# Designing a nanobody against an actinomycete carrier domain

The site on this carrier domain-containing protein from Actinomycetes poses a mixed chemical problem. Its helices and loops expose greasy isoleucine and leucine side chains among glutamates and threonines. A binder has to cover the hydrophobic surface while leaving nearby charges and polar groups with partners or access to water.

Target sequence: MSDRKTQADIEDDLRKVIAEIFPHQQVELTSATPLFNGGLSLNSTQMIELTLAFETFYDIELEPELLTTENFATLGSLSELLEELLDDEVSPV

Starting nanobody sequence: EVQLLESGGGLVQPGGSLRLSCAASGRTFSDYVMGWFRQAPGKGREFVATIDPSGDDTYYGDSVKGRFTISRDNSKNTAYLQMNSLRAEDTAVYYCAAFAWEPDSSGRLRLFRYWGQGTQVTVSS

Structure prediction before any mutation:
Amino acid sequence: MSDRKTQADIEDDLRKVIAEIFPHQQVELTSATPLFNGGLSLNSTQMIELTLAFETFYDIELEPELLTTENFATLGSLSELLEELLDDEVSPV
Amino acid sequence: EVQLLESGGGLVQPGGSLRLSCAASGRTFSDYVMGWFRQAPGKGREFVATIDPSGDDTYYGDSVKGRFTISRDNSKNTAYLQMNSLRAEDTAVYYCAAFAWEPDSSGRLRLFRYWGQGTQVTVSS
Repeated sequence: MSDRKTQADIEDDLRKVIAEIFPHQQVELTSATPLFNGGLSLNSTQMIELTLAFETFYDIELEPELLTTENFATLGSLSELLEELLDDEVSPV
Repeated sequence: EVQLLESGGGLVQPGGSLRLSCAASGRTFSDYVMGWFRQAPGKGREFVATIDPSGDDTYYGDSVKGRFTISRDNSKNTAYLQMNSLRAEDTAVYYCAAFAWEPDSSGRLRLFRYWGQGTQVTVSS
């Protein structure tokens, strides 16, 4: 049985990360929730902090080609990206 | 493009203090999130601290909270890391970093990361 995280598992991880680094935000975080341009409405600095936080959480460093606004558009799109990347890693859990 | 130069590393006893500096040149310093990372031998790079462009918001790794303070002086294009209550496990090469969302050559926003060369901090009795 694979111990790989699903997209839903990664969305749950990211909810925890967001709660830790942005403890006062009150937006409900669903797969469709935008990270910027609505939803969480993160500014550029906060997007960087989120990126650094989840990279620390998973002990990864995303390749520059993947650090795009399209991949970071919603909680779901970011989680999809991370699911693909973590699928190729030695089990970090 | 920005170039980063760390200074202030050295040998210090446990419980001691050091202040690292990161001088930036090139593009406008005040547009960047500045950060510090560290890497001990045989380990991956660990997040230490970041500070937003205005200096108002700071974030710290759990292992350094309460002991380290990041700051910046935009008039001097310099970021700082004040390290207090140093422990043996703080021994590492410390890297300054600068981050910004910028258009690439195709006009799409990307996160650009710029790194200094690192400065050694050794905490040993």

All structures and mutational effects described here are computed predictions, not measurements. Numbering is sequential along each chain, with no antibody scheme applied. Mutations are always in the binder, and each variant is built on and compared with the baseline, the best design up to that point.

1. Arg110→Tyr, in CDR3, is predicted to be tolerated, with no real change. Arginine hydrogen-bonds to the backbone of target Pro64, whereas tyrosine rests against Pro64 and Glu65, and binder Arg108 picks up contact with target Thr68. The added packing may offset the lost bond. The baseline stays as it is.

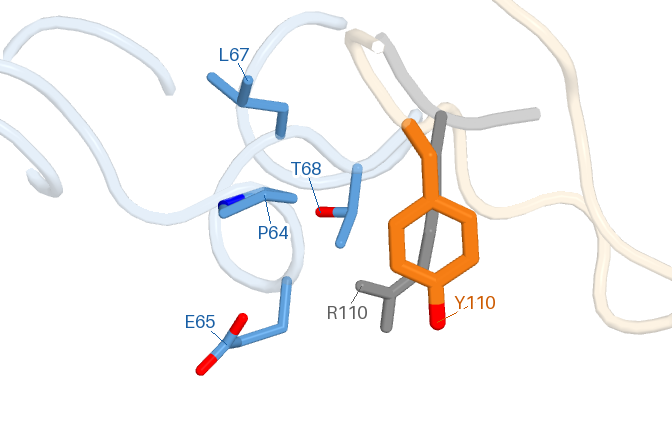
Arg110→Tyr beside target Pro64 and Glu65, with the old side chain gray, the new one orange and target residues blue. Each close-up shows one of several predicted models, with close polar atoms joined by dashes; the discussion ignores those that don't recur across predictions.

2. Tyr59→Ile in CDR2, together with Arg113→Tyr in CDR3, underperforms badly in silico. In the baseline, Tyr59 lies against target Ile21 and Glu49, and Arg113 forms a salt bridge with target Glu55. The variant has no reliably predicted binding geometry. Losing the charge pair is a plausible cause, but the two mutations cannot be separated, and neither is kept.

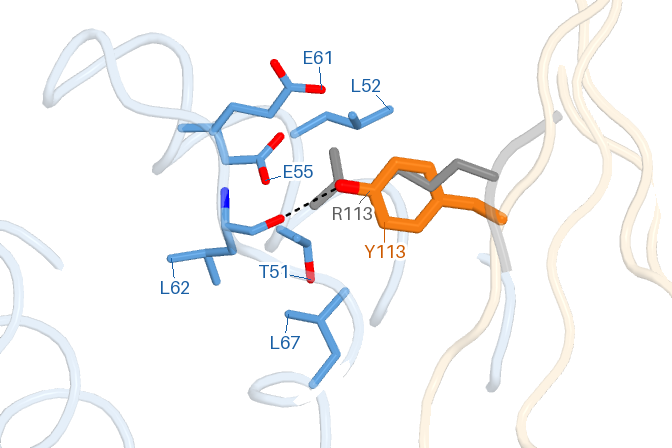
Arg113→Tyr near target Glu55, Glu61 and Leu62.

3. Phe99→Trp, in CDR3, is predicted to be damaging. Phenylalanine sits on target Ile48 and Leu52, a hydrophobic patch on a helix. With tryptophan, the placement of the nanobody becomes uncertain, perhaps because the larger ring does not fit the available space. Phe99 stays.

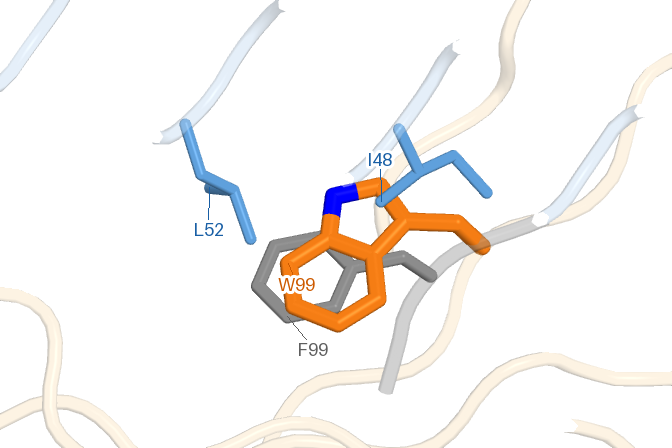
Phe99→Trp beside target Ile48 and Leu52.

4. Thr50→Lys, in CDR2, underperforms the baseline in silico. Threonine touches target Glu49 and hydrogen-bonds to it. Lysine could in principle pair with that carboxylate, but no dependable complex emerges. Its long, charged side chain may be hard to accommodate here, and it is dropped.

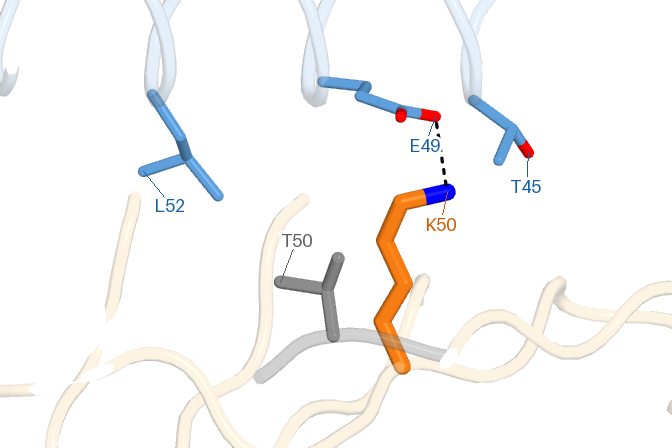
Thr50→Lys near target Thr45, Glu49 and Leu52.

5. Trp101→Phe with Arg108→Glu, both in CDR3, is predicted to be roughly neutral. Tryptophan contacts target Ser44, Met47, Ile48, Leu67 and Phe72, while the smaller phenylalanine no longer reaches Leu67 or Phe72. Position 108 trades a salt bridge with target Glu70 for packing on Thr68 and hydrogen bonds to Thr69, including its backbone. A gain at one position could be masking a loss at the other. The baseline is unchanged.

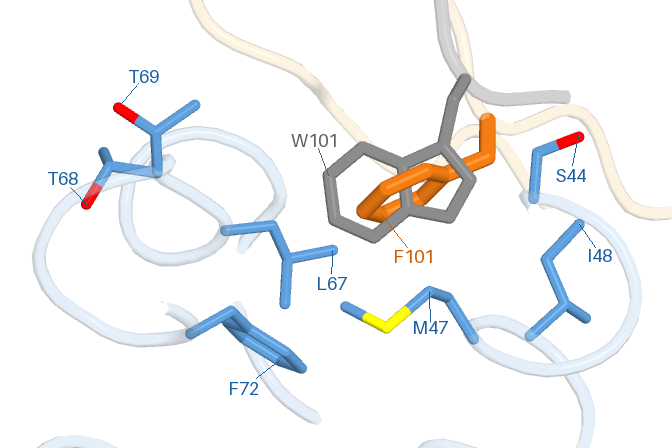
Trp101→Phe among target Ser44, Met47, Ile48, Leu67 and Phe72.

6. Phe99→Leu outperforms the baseline in silico. Leucine meets the same target residues as phenylalanine, Ile48 and Leu52, so the contacts alone do not explain the gain. Taken with the tryptophan result, it suggests that this patch suits a compact aliphatic side chain better than a large, flat ring. Leu99 joins the baseline.

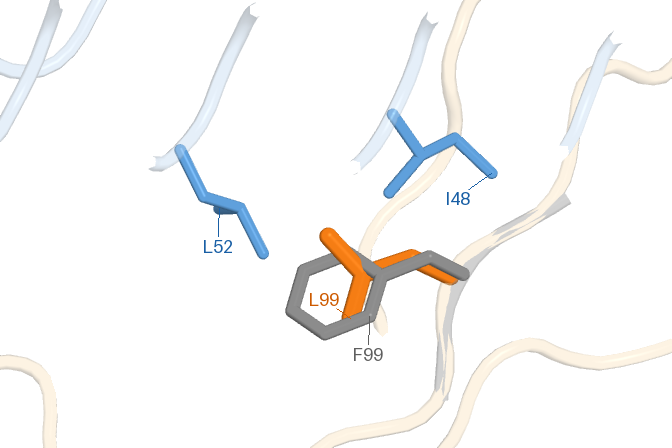
Phe99→Leu beside target Ile48 and Leu52.

7. Val33→Thr in CDR1, combined with Arg113→His, is predicted to be severely damaging. Val33 covers target Thr45 and Ile48, and Arg113 now hydrogen-bonds to the backbone of target Leu62 as well as pairing with Glu55. The variant cannot be placed with confidence. Threonine brings a hydroxyl to a hydrophobic contact, and histidine is shorter than arginine and mostly uncharged, so either could be responsible. Both are discarded.

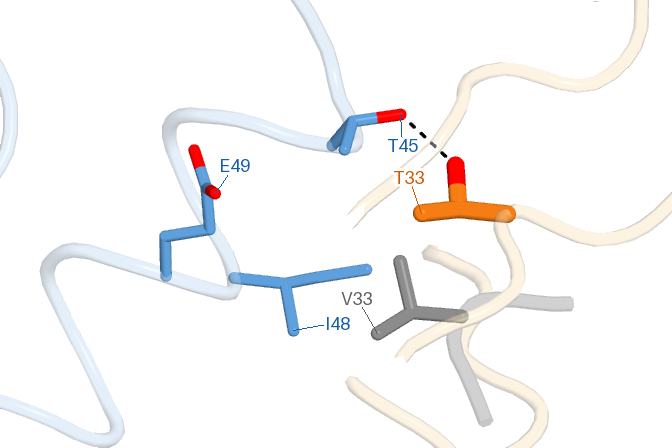
Val33→Thr near target Thr45, Ile48 and Glu49.

8. With Leu99→Ser and Arg113→Ala, the design underperforms by a wide margin in silico. Serine offers little hydrophobic surface to target Ile48 and Leu52, and alanine cannot reproduce arginine's bonds to target Glu55 and Leu62. The predicted arrangement is again unreliable. Both losses are chemically plausible causes, with unknown shares, and the baseline stands.

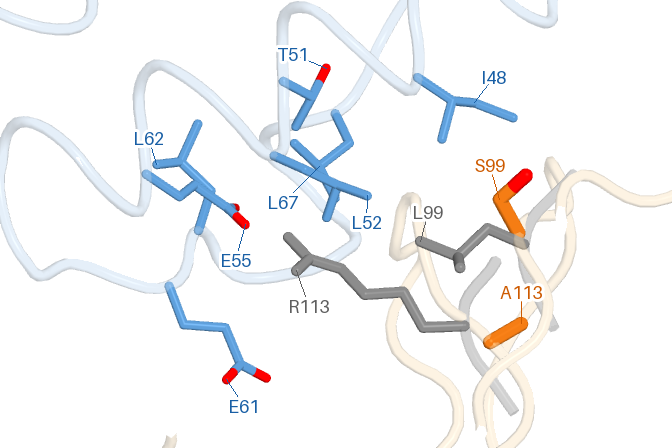
Leu99→Ser and Arg113→Ala, laid onto the earlier design's pose, near target Ile48, Leu52, Glu55 and Leu62.

9. Thr50→Ala plus Arg113→His is predicted to be highly damaging. Alanine lacks the hydroxyl with which Thr50 bonds to target Glu49, histidine is a poor stand-in for arginine at target Glu55 and Leu62, and no trustworthy binding mode results. Neither mutation is retained. The repeated losses when Arg113 is replaced point toward its importance, although a second mutation accompanies it each time.

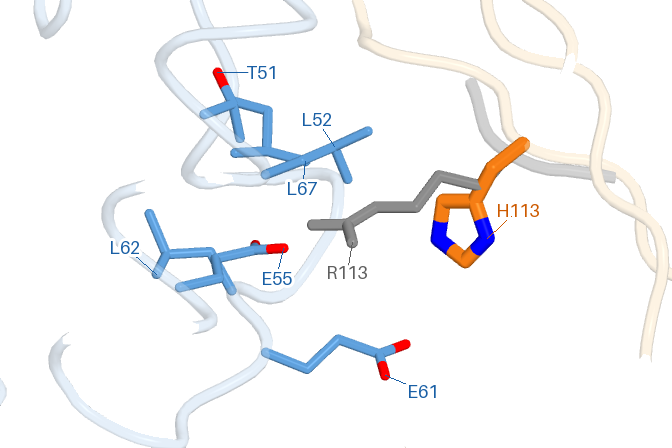
Arg113→His, laid onto the earlier design's pose, near target Glu55, Glu61 and Leu62.

10. Tyr59→Leu with Arg110→Ser outperforms the baseline by a large margin in silico. Leucine keeps tyrosine's contacts with target Ile21 and Glu49 but gives up Phe22. Arg110 only grazes the target between Pro64 and Thr68 in this baseline, whereas serine sits against Pro64 and hydrogen-bonds to its backbone. Nearby, binder Leu109 gains a backbone-to-backbone hydrogen bond with target Thr69, and binder Phe112 reaches Pro64. In CDR2, Thr50 loses its bond to target Glu49, Pro53 leaves target Thr45, and Asp57 comes close to the like-charged Glu49. A better-seated CDR3 may explain the gain, but neither mutation can be credited alone. Both are carried forward.

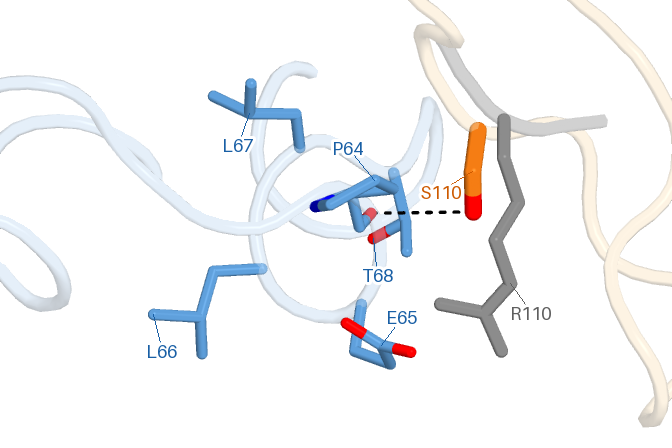
Arg110→Ser beside target Pro64, Glu65, Leu67 and Thr68.

11. Asp57→Asn, in CDR2, is predicted to be damaging. It removes the negative charge next to target Glu49, which should relieve repulsion, and the asparagine makes no consistent contact with the target. The contacts do not account for the decline. Aspartate may help shape its own loop, and it remains in the baseline.

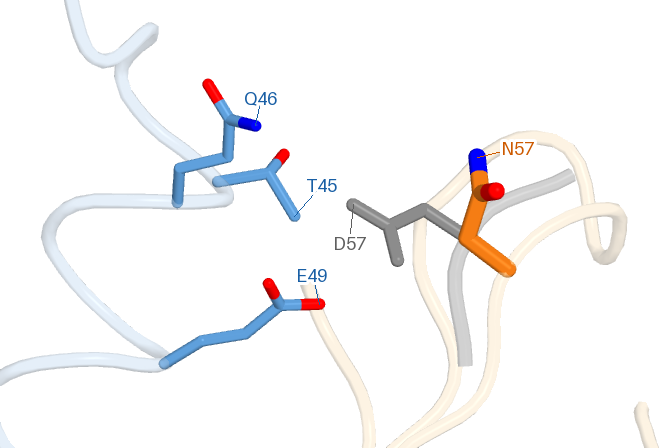
Asp57→Asn near target Thr45, Gln46 and Glu49.

12. Trp101→Tyr underperforms sharply in silico. In this baseline, tryptophan hydrogen-bonds to the backbone of target Ser44 and spans Ser44, Met47, Ile48, Leu67, Thr68, Thr69 and Phe72. Tyrosine keeps only the packing on Ser44, Met47 and Ile48, and binder Asp52 loses touch with target Thr45. Phenylalanine had a similarly reduced footprint yet was tolerated, so size may not be the whole explanation: the hydroxyl, the different baseline or the absence of Glu108 could matter. Trp101 is retained.

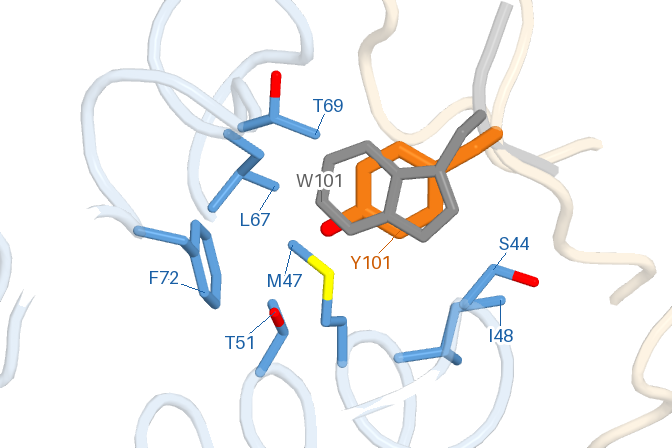
Trp101→Tyr among target Ser44, Met47, Ile48, Leu67 and Phe72.

13. Pairing Thr50→Tyr with Trp101→Met is predicted to be very damaging. Thr50 now touches target Leu52; tyrosine keeps that contact and adds packing and a hydrogen bond with Glu49. Methionine, however, reaches only target Ser44 and Ile48 and lacks tryptophan's hydrogen bond. Binder Phe47, Asp52 and Phe112 also lose their respective contacts with target Leu52, Thr45 and Pro64. Shrinking residue 101 may be costly, but the bulkier residue 50 could also displace its neighbors. Neither is adopted.

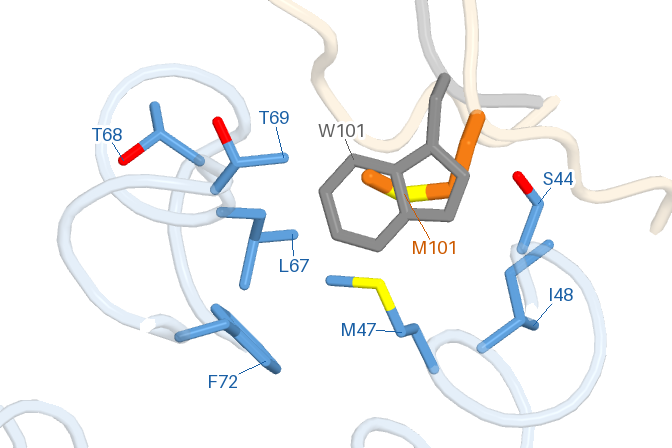
Trp101→Met among target Ser44, Ile48, Leu67 and Phe72.

14. Leu59→Ala falls far short of the baseline in silico. Leucine lies against target Ile21 and Glu49, while alanine makes no lasting contact. The salt bridge from framework Arg45 to target Glu61 disappears too, as does the contact between binder Asp52 and target Thr45. Leucine's hydrophobic reach appears to help hold the wider interface in position, and it stays.

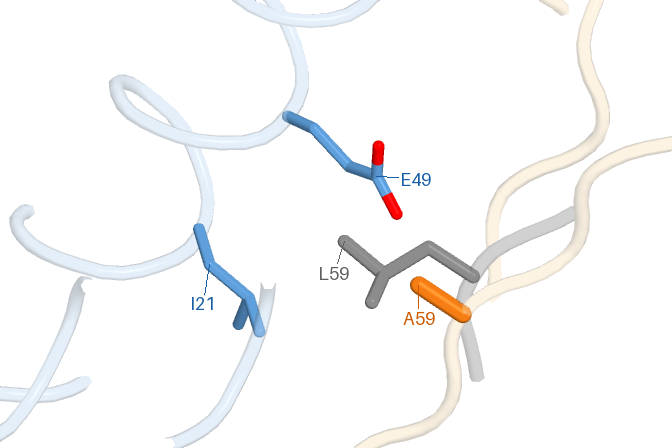
Leu59→Ala beside target Ile21 and Glu49.

15. Asp57→Lys underperforms in silico. Lysine replaces the like-charge pairing with packing and a salt bridge to target Glu49, while binder Asp52 loses contact with target Thr45. An attractive new charge pair is thus not enough to improve the prediction. As with asparagine, the cost may lie in disturbing CDR2, though the contacts cannot establish that. Asp57 is kept.

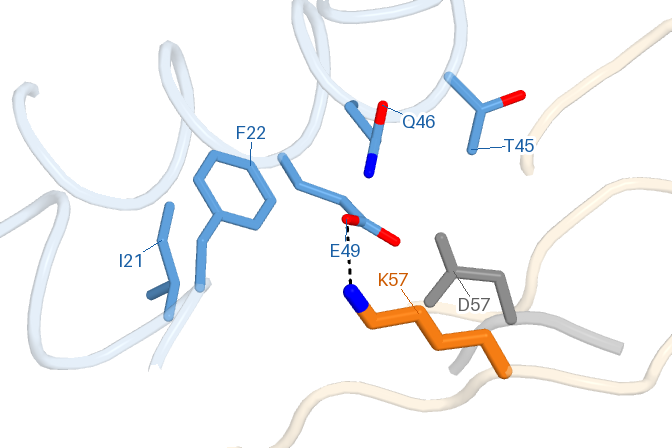
Asp57→Lys near target Thr45, Gln46 and Glu49.

16. Asp57→Lys together with Ser110→Gly is predicted to be strongly damaging. This time lysine finds no steady partner on the target. Glycine loses serine's packing and hydrogen bond at target Pro64 and merely brushes Leu67 and Thr68, while binder Trp101 loses its bond to target Ser44. The drop exceeds that for Lys57 alone, suggesting an added cost from glycine, perhaps through a more flexible CDR3. The baseline holds.

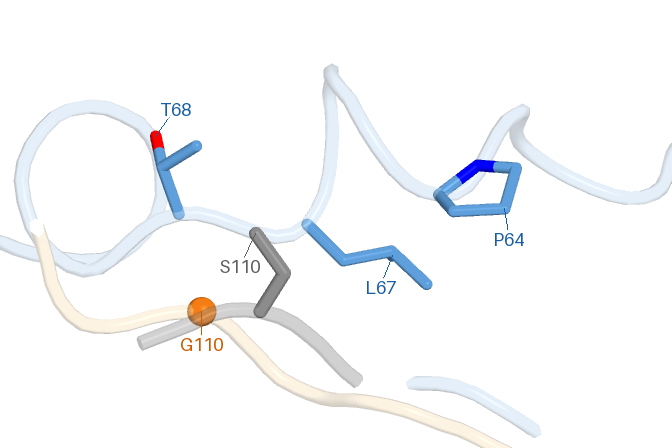
Ser110→Gly near target Pro64, Leu67 and Thr68.

17. Val33→Ile underperforms heavily in silico. Isoleucine contacts target Thr45 and Ile48 just as valine does, but binder Leu59 loses its contact with target Ile21. The space may be so snug that one extra carbon nudges the neighboring CDR2 off its partner. Val33 stays.

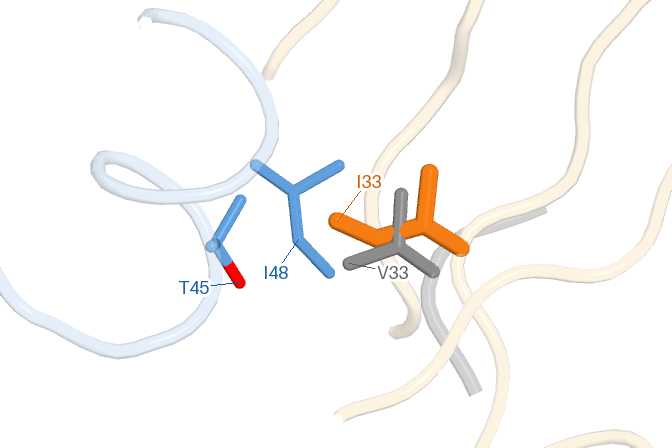
Val33→Ile beside target Thr45 and Ile48.

18. Leu109→Thr with Phe112→His, both in CDR3, is predicted to be advantageous. Threonine preserves the backbone hydrogen bond with target Thr69 and adds packing against it, while histidine rests on target Pro64 as phenylalanine did. Target Thr68 now contacts binder Ser110 instead of Trp101. More polar side chains may suit this edge of the interface, but their separate contributions are unknown. Both enter the baseline.

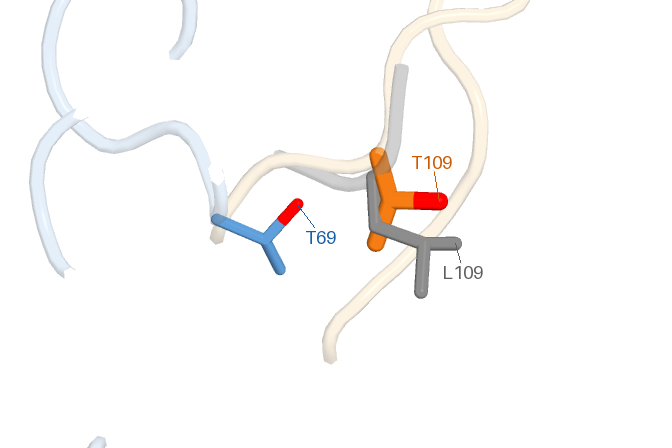
Leu109→Thr beside target Thr69.

The best design overall is variant 18, which carries Tyr59→Leu, Phe99→Leu, Leu109→Thr, Arg110→Ser and Phe112→His. It far outperforms the starting nanobody in silico, and its interface is predicted with confidence.

Final sequence: EVQLLESGGGLVQPGGSLRLSCAASGRTFSDYVMGWFRQAPGKGREFVATIDPSGDDTLYGDSVKGRFTISRDNSKNTAYLQMNSLRAEDTAVYYCAALAWEPDSSGRTSLHRYWGQGTQVTVSS

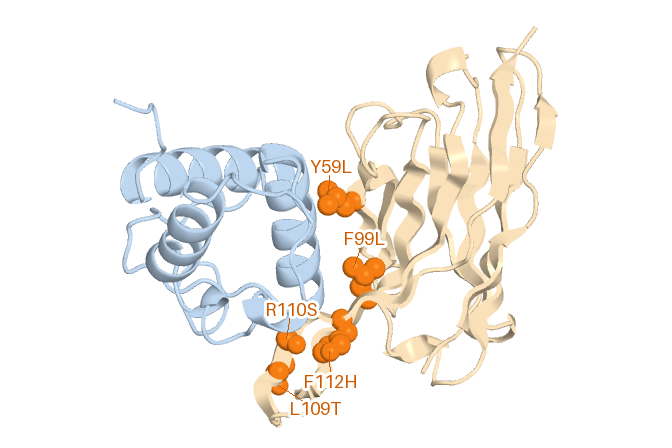
The whole final complex, with the target pale blue, the binder pale orange and side chains that differ from the start as orange spheres.

The predictions favor closely fitted hydrophobic cover for the target's helical surface around Ile48 and Leu52. That means valine at binder position 33 and leucine at 99, supported by Leu111 and framework Phe37 and Phe47. Leucine at 59 reaches target Ile21, and tryptophan at 101 stretches from target Ser44 to Phe72.

Along the target loops, the favored CDR3 makes backbone hydrogen bonds from Thr109 to target Thr69 and from Leu111 to target Leu67, with the small, polar Ser110 and the ring of His112 at target Pro64. Binder Arg113 and Arg45 pair with target Glu55 and Glu61, although neither is tested alone.

The predictions disfavor extra bulk at binder positions 33 and 99, lysine at 50, alanine at 59, tyrosine at 101 and probably glycine at 110 or any loss of Arg113. They also favor keeping Asp57 despite its like-charged neighbor, since neither neutralizing nor reversing that charge helps.